# Mutating a nanobody against holo-[acyl-carrier-protein] synthase

Holo-[acyl-carrier-protein] synthase is the bacterial enzyme that activates acyl carrier protein by attaching its phosphopantetheine arm. The site considered here centered on the strands and loops running from E74 to C95, with helical residues such as S34, T38 and M120 nearby.

Target sequence: MMKQLGVDIVAVARIRTLGERYGERFLNRVYSASELSTCDRPDRWQCLAGRWAAKEAVIKLLPSRDLPTLREVEIAPGPEGAPIAVIRGTPWFNCSLSISHERDYAVAVAMVIQGEYGSMYESGDS

Starting nanobody: QVQLQESGGGLVQAGGSLRLSCAASGNRRSLYVMGWYRQAPGKEREFVAAIIGDTRTYYADSVKGRFTISRDNAKNTVYLQMNSLKPEDTAVYYCASAKPKYWGQGTQVTVSS

Backbone model:
Amino acid sequence: MMKQLGVDIVAVARIRTLGERYGERFLNRVYSASELSTCDRPDRWQCLAGRWAAKEAVIKLLPSRDLPTLREVEIAPGPEGAPIAVIRGTPWFNCSLSISHERDYAVAVAMVIQGEYGSMYESGDS
Amino acid sequence: QVQLQESGGGLVQAGGSLRLSCAASGNRRSLYVMGWYRQAPGKEREFVAAIIGDTRTYYADSVKGRFTISRDNAKNTVYLQMNSLKPEDTAVYYCASAKPKYWGQGTQVTVSS
């Protein structure tokens, strides 16, 4: 059964410590090159922690069999920076995703919009 | 409101190429995420390719290396270049926006052996 809501919170210091200690080995196991490039900015660790939280929140929506790894869930920036989940190279547009962070923590919420799940043809006459 | 119109479909021999076009009307925000889907008779509509913003592209495994999605923002047009076509690529191809969700009417692509 697919869940309709997932949430996750991540300590920014946890991500920073792992990134500083293990470098590219850690980063490449979790993040795509595109995600690392997107987060190449002064708030890098908050950006990466937010994407970690988003990946975990998305995974919580999925059935418990054949789950993707964190690396296989890419968080792409959408319109006005709104995050879009991409699972094993396929965008999941029916998943609504939001990320927020403060200095010390990042939180993400992922939600499946029931009216649009599994249907791509809803706009004919409406 | 988003309106989408596909063109460029047709009959082609296996190994051939086609370029589909999707003329779009809408603002830049509503057209930020665009994609191509396809549906063969008796099958569910399936993802083919998407473009997010100007350069972030994604492809179904079955078309990687053969198909290329691109866009021309000056013309509000999204393209699907389809090379090395196979009979399995035969389907109605739909252009779509994702936020908000709109569909084009579809264009038939038929690949003969």

The starting nanobody met this surface with its three CDR loops and with framework residues Y37 and F47. Mutations always refer to the nanobody, and numbering is sequential along each chain rather than following an antibody scheme. Each variant was built on, and compared with, the best design so far, called the reference. All structures and outcomes here were computed, and none was measured.

## Y32W

Predicted affinity fell with Y32W in CDR1. Tyrosine had rested on target G78 and P79, and tryptophan covered the same residues, so the larger ring found no new partner. Nanobody Y58 picked up target G89, but the starting design remained the reference.

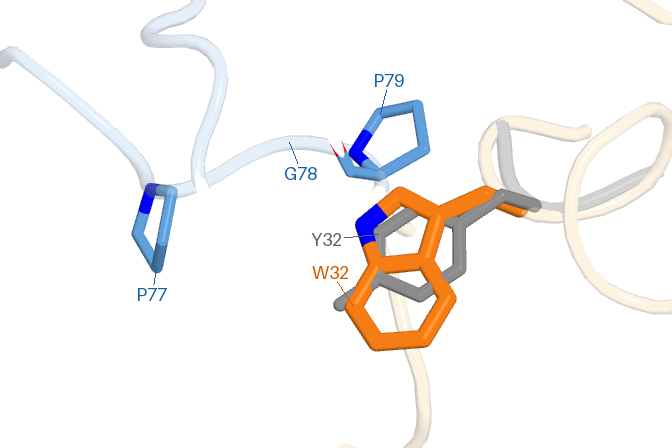
Y32W beside target P77, G78 and P79, with the old side chain in gray, the new one in orange and target residues in blue. These views use one predicted model apiece and draw its polar contacts as dashes; the description keeps to bonds found in a majority of the models.

## Y32T

Y32T, a smaller substitution at the same position, was predicted to be deleterious. Threonine held on to target P79 but gave up G78, while nanobody V33 gained contact with P79. The lost ring may have mattered, or a polar, branched side chain may have suited this spot poorly.

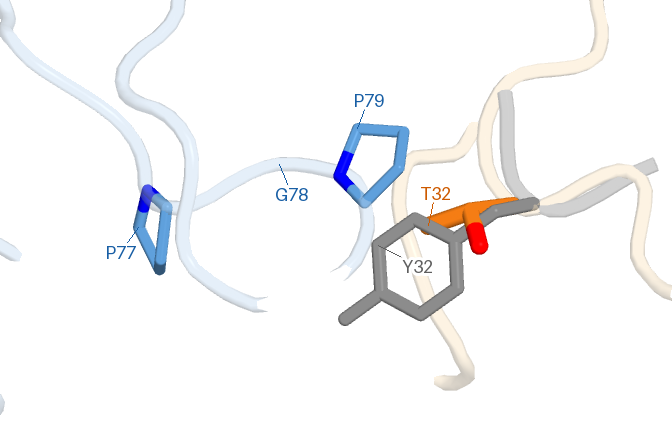
Y32T near target P77, G78 and P79.

## V33I + K101I

With V33I + K101I, predicted affinity rose, and this variant became the reference. In CDR1, valine had packed against target F93, and the longer isoleucine also reached P79 and I84, plausibly filling out a nonpolar patch. In CDR3, K101 traded a hydrogen bond to target N94 and a salt bridge to E116 for isoleucine packing against Y117. Nanobody K99 also gained a hydrogen bond to the target's C95 backbone. Neither mutation was tried alone, so the credit belongs to the pair.

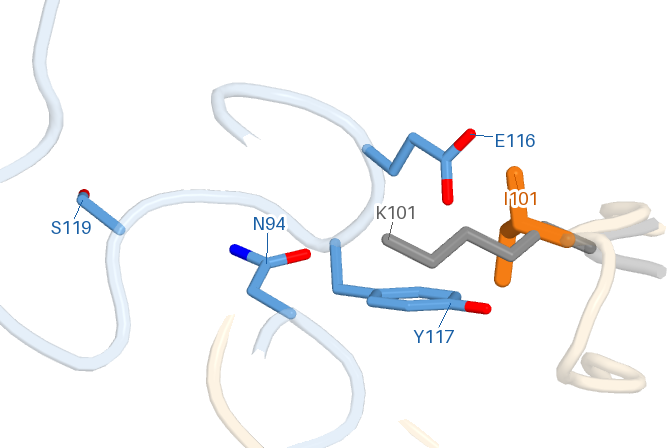
K101I with target N94, E116, Y117 and S119.

## P100L + I101T

The CDR3 pair P100L + I101T lowered predicted affinity. Proline had only grazed target Y117, and leucine found F93 instead, but threonine kept little of isoleucine's contact with Y117. Nanobody A98 also left target F93, and K99 lost its bond to the C95 backbone. Removing a rigid proline and a hydrophobic neighbor together may have unsettled the loop.

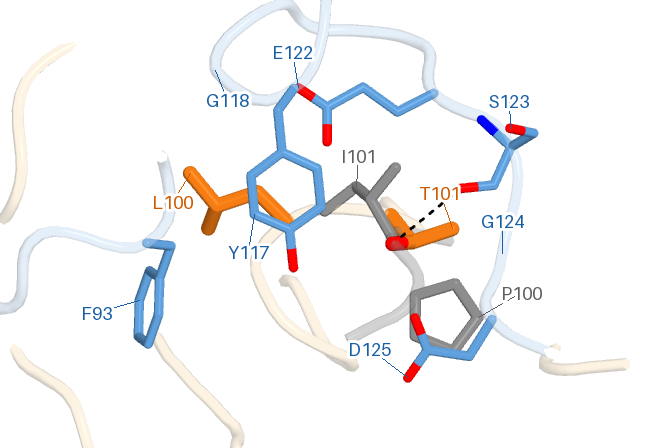
P100L + I101T amid target residues including F93, Y117 and G118.

## A98G + K99L

A98G + K99L was predicted to be beneficial and was carried forward. Alanine had packed against target F93 and Y117, whereas glycine only brushed F93. Leucine kept lysine's contact with target I84, and a main-chain hydrogen bond with F93 replaced the bonds to C95 and Y117.

The pose shifted too. Nanobody Y37 settled against target F93, and A50 and I52 against P91, while I33, Y58 and I101 lost their packing on target P79, E74 and Y117, respectively. A trimmer, less charged CDR3 may have let the nanobody's sheet sit closer to the target loop.

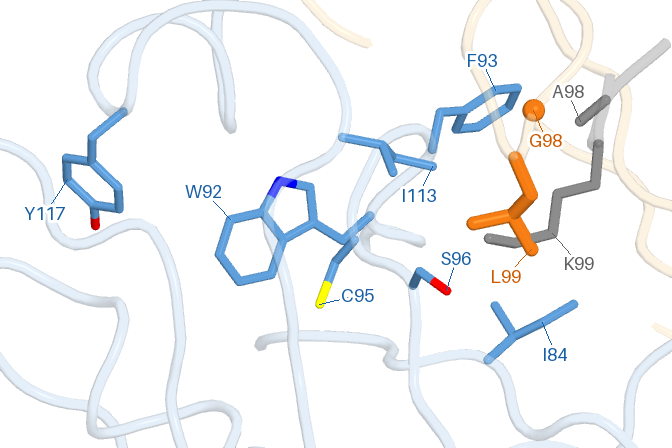
A98G + K99L with target residues including I84, F93, C95 and Y117.

## Y58N

Predicted affinity dropped when Y58N was introduced in CDR2. Tyrosine had lain across target V86, G89 and P91. Asparagine kept the latter two and hydrogen-bonded to the G89 backbone, but lost V86. Nanobody R56 also let go of target S34 and P77, and L99 of I84. The new polar bond apparently could not replace a broad aromatic face.

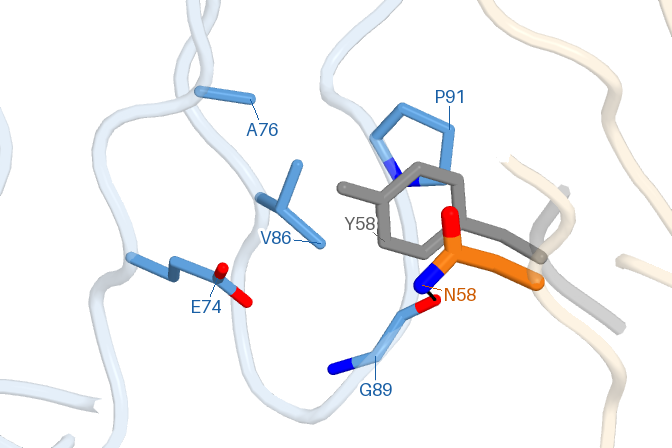
Y58N with target E74, A76, V86, G89 and P91.

## Y32A

Y32A raised predicted affinity, giving a new reference. Alanine gave up target G78 and kept P79. Elsewhere, nanobody I33 gained target P91, Y58 regained E74 and L99 reached N94, although R56 lost a salt bridge to E74, and L99 lost I84 and its main-chain bond with F93.

Threonine had made the same local contact and fared worse, but in the starting design and its earlier pose. The contacts alone do not explain the difference, which could lie in the side chain or the background.

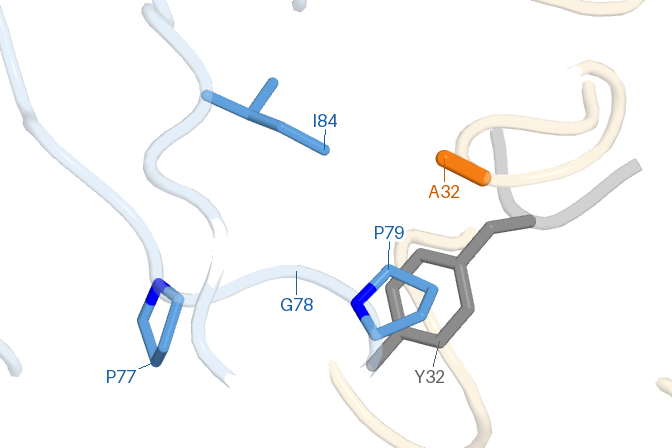
Y32A with target P77, G78, P79 and I84.

## R56P + S97L

R56P + S97L brought a steep fall in predicted affinity. In CDR2, arginine had hydrogen-bonded to target S34 and packed against P77, whereas proline made no lasting contact. Position 97 in CDR3 only skimmed target F93, as serine or leucine. Losing arginine's reach is the more visible explanation, though the leucine may have contributed.

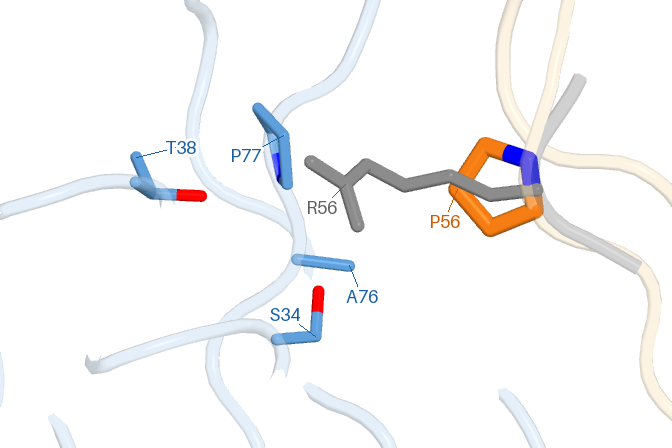
R56P with target S34, T38, A76 and P77.

## G35S + I52L

G35S + I52L was predicted to be strongly deleterious. G35 in CDR1 had sat just within reach of target F93, and I52 in CDR2 had packed against I84 and P91. The variant could not be placed on the target with confidence, so its contacts are unknown. Crowding near F93 or a poorer fit of leucine could each be responsible.

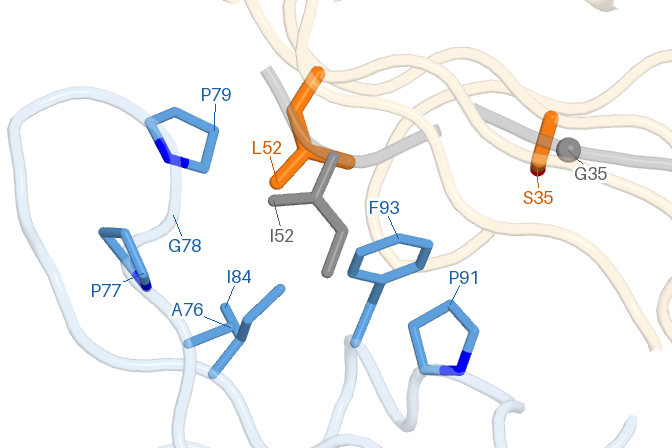
G35S + I52L with target residues including I84, P91 and F93.

## Y58Q

Predicted affinity fell sharply with Y58Q. In this reference, tyrosine hydrogen-bonded to target E74 and packed against E74, V86, G89 and P91. Glutamine retained only V86 and P91, and nanobody R56 again lost its bond to target S34. Both amides thus disturbed a neighbor, suggesting that the ring helped organize this side of CDR2.

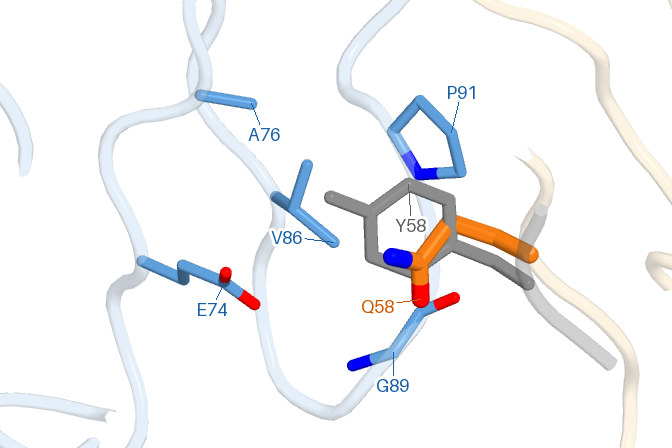
Y58Q with target E74, A76, V86, G89 and P91.

## L99V

L99V was predicted to be neutral, and leucine stayed in the reference. It had packed against target F93 and N94, while valine lay along N94, C95 and S96. Nanobody Y58 lost its packing on target E74. Position 99 seemed able to use either aliphatic side chain, with one set of contacts standing in for another.

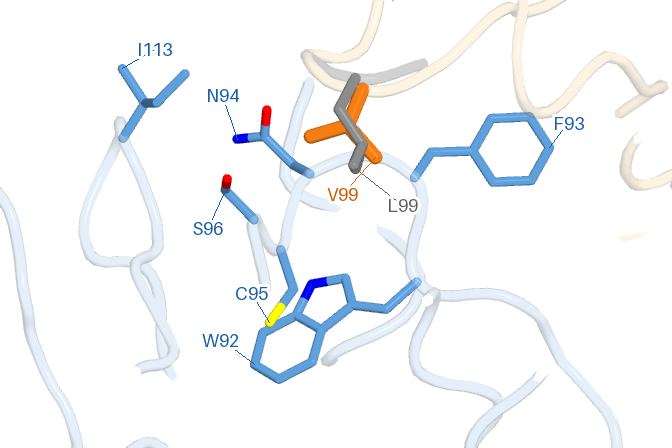
L99V with target residues W92 through S96 and I113.

## G98L + I101L

A large loss of predicted affinity followed G98L + I101L. L98 packed against target F93, which glycine had hardly touched. However, I101 had by now come to lie against target F93, N94 and M120, with a main-chain hydrogen bond to N94, and L101 made no stable contact. The pose moved, with nanobody I33 exchanging target I84 and P91 for P79, and Y37 leaving F93. Bulk at 98 may have pushed the surfaces apart, although the change at 101 could also be to blame.

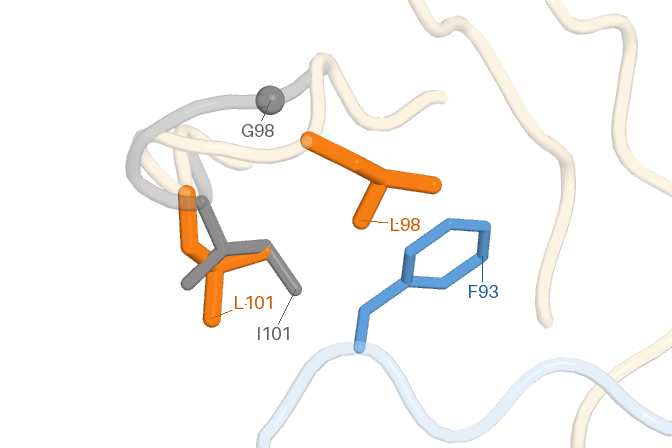
G98L + I101L near target F93, with the old binder laid onto the new pose.

## R56Y

On its own, R56Y was predicted to be highly deleterious. Tyrosine preserved the packing against target P77 but lost the hydrogen bond to S34, and the pose shifted. Together with the proline variant, this suggested that position 56 needed arginine's long, flexible reach and polar tip.

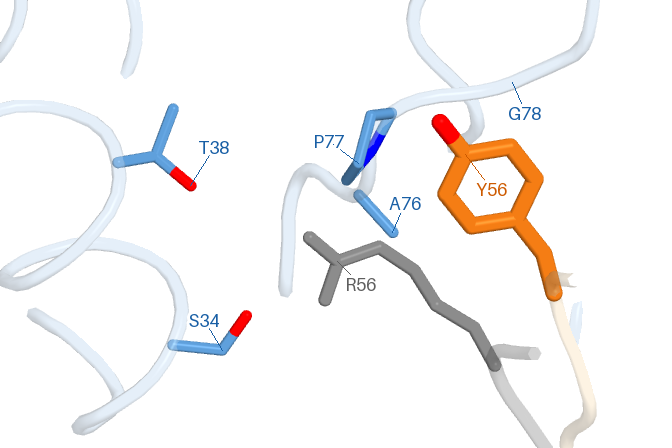
R56Y with target S34, T38, A76, P77 and G78.

## G98P

G98P cut predicted affinity substantially. Proline made fuller contact with target F93 than glycine had, and nanobody I33 and L99 gained target P79 and S96. Yet I33 and I52 both lost target P91, and Y58 lost G89. As in the leucine variant, filling position 98 came at the expense of packing elsewhere, suggesting that glycine's small size or backbone freedom mattered.

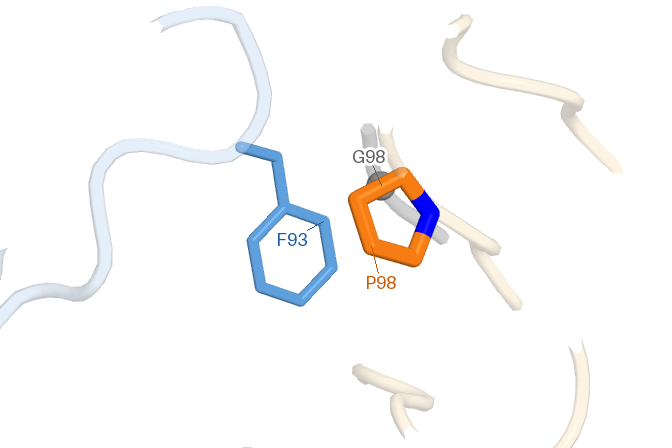
G98P beside target F93.

## G53F

In CDR2, G53F reduced predicted affinity. Glycine had been at the edge of target P79, and phenylalanine covered both G78 and P79. Nanobody R56 gained a salt bridge to target E74, while Y58 lost its packing there. The contacts do not clearly explain the decline, though the turn may have relied on glycine's flexibility.

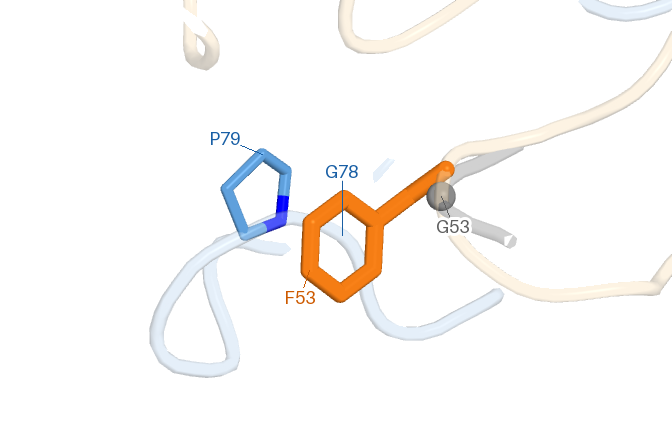
G53F with target G78 and P79.

## I33D + G35D

Predicted affinity plunged with I33D + G35D in CDR1, and no reliable binding orientation emerged. I33 had nestled against target I84, P91 and F93, with G35 just beside F93. Burying carboxylates against such a nonpolar surface would cost them their water without offering a compensating charge, a likely reason for the decline.

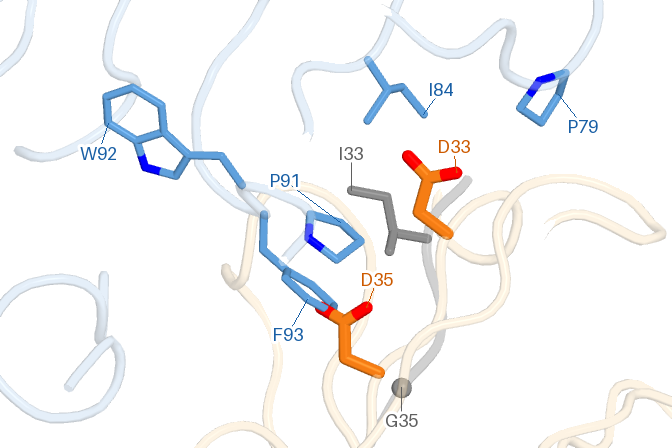
I33D + G35D with target P79, I84, P91, W92 and F93, the variant laid onto the earlier design's pose.

## M34F

M34F was predicted to be deleterious. Neither side chain made more than marginal contact with target F93, but nanobody P100 lost target I113, and I101 lost its main-chain bond to N94. This CDR1 position usually points into the nanobody's core, so the bulkier ring may have disturbed CDR3 indirectly.

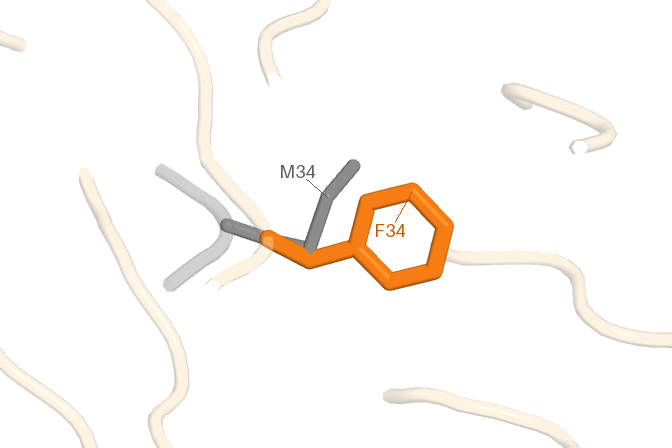
M34F, with no target residue close enough to be drawn.

## What this target wants from a binder

The best design carried Y32A + V33I + A98G + K99L + K101I. It had a confidently modelled interface and a predicted affinity far above that of the starting nanobody.

Final nanobody: QVQLQESGGGLVQAGGSLRLSCAASGNRRSLAIMGWYRQAPGKEREFVAAIIGDTRTYYADSVKGRFTISRDNAKNTVYLQMNSLKPEDTAVYYCASGLPIYWGQGTQVTVSS

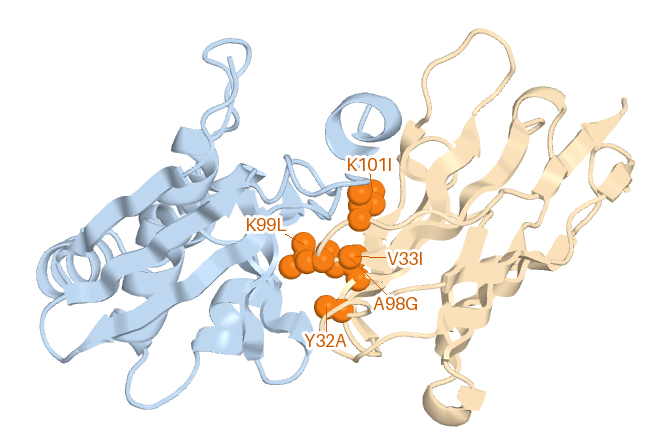
The final complex, with the target in pale blue, the nanobody in pale orange and side chains that differ from the start as orange spheres.

Above all, the predictions favored a close, nonpolar fit around target I84, P91 and F93. Nanobody I33 touched each of these, supported by F47, A50 and I52 on P91 and by Y37 and A96 on F93. In CDR3, they favored leucine or valine at 99 and isoleucine at 101, which lay against target F93, N94 and M120. Nanobody P100 and W103 extended this surface to target I113 and M120.

At the rim, the predictions favored tyrosine at 58, spanning target E74, V86, G89 and P91, and arginine at 56, reaching target S34 and P77. Nanobody R28 also formed a salt bridge with target E80, though its contribution was not tested.

Small residues were preferred elsewhere: alanine at 32 in the final background, and glycine at 53 and 98. Both variants that replaced G35 fared badly, although each carried another mutation. The predictions argued against charge facing the hydrophobic patch, amides at 58, proline at 98, and added rings at 34 or 53. Extra contact at one position was no advantage when it loosened the packing around it.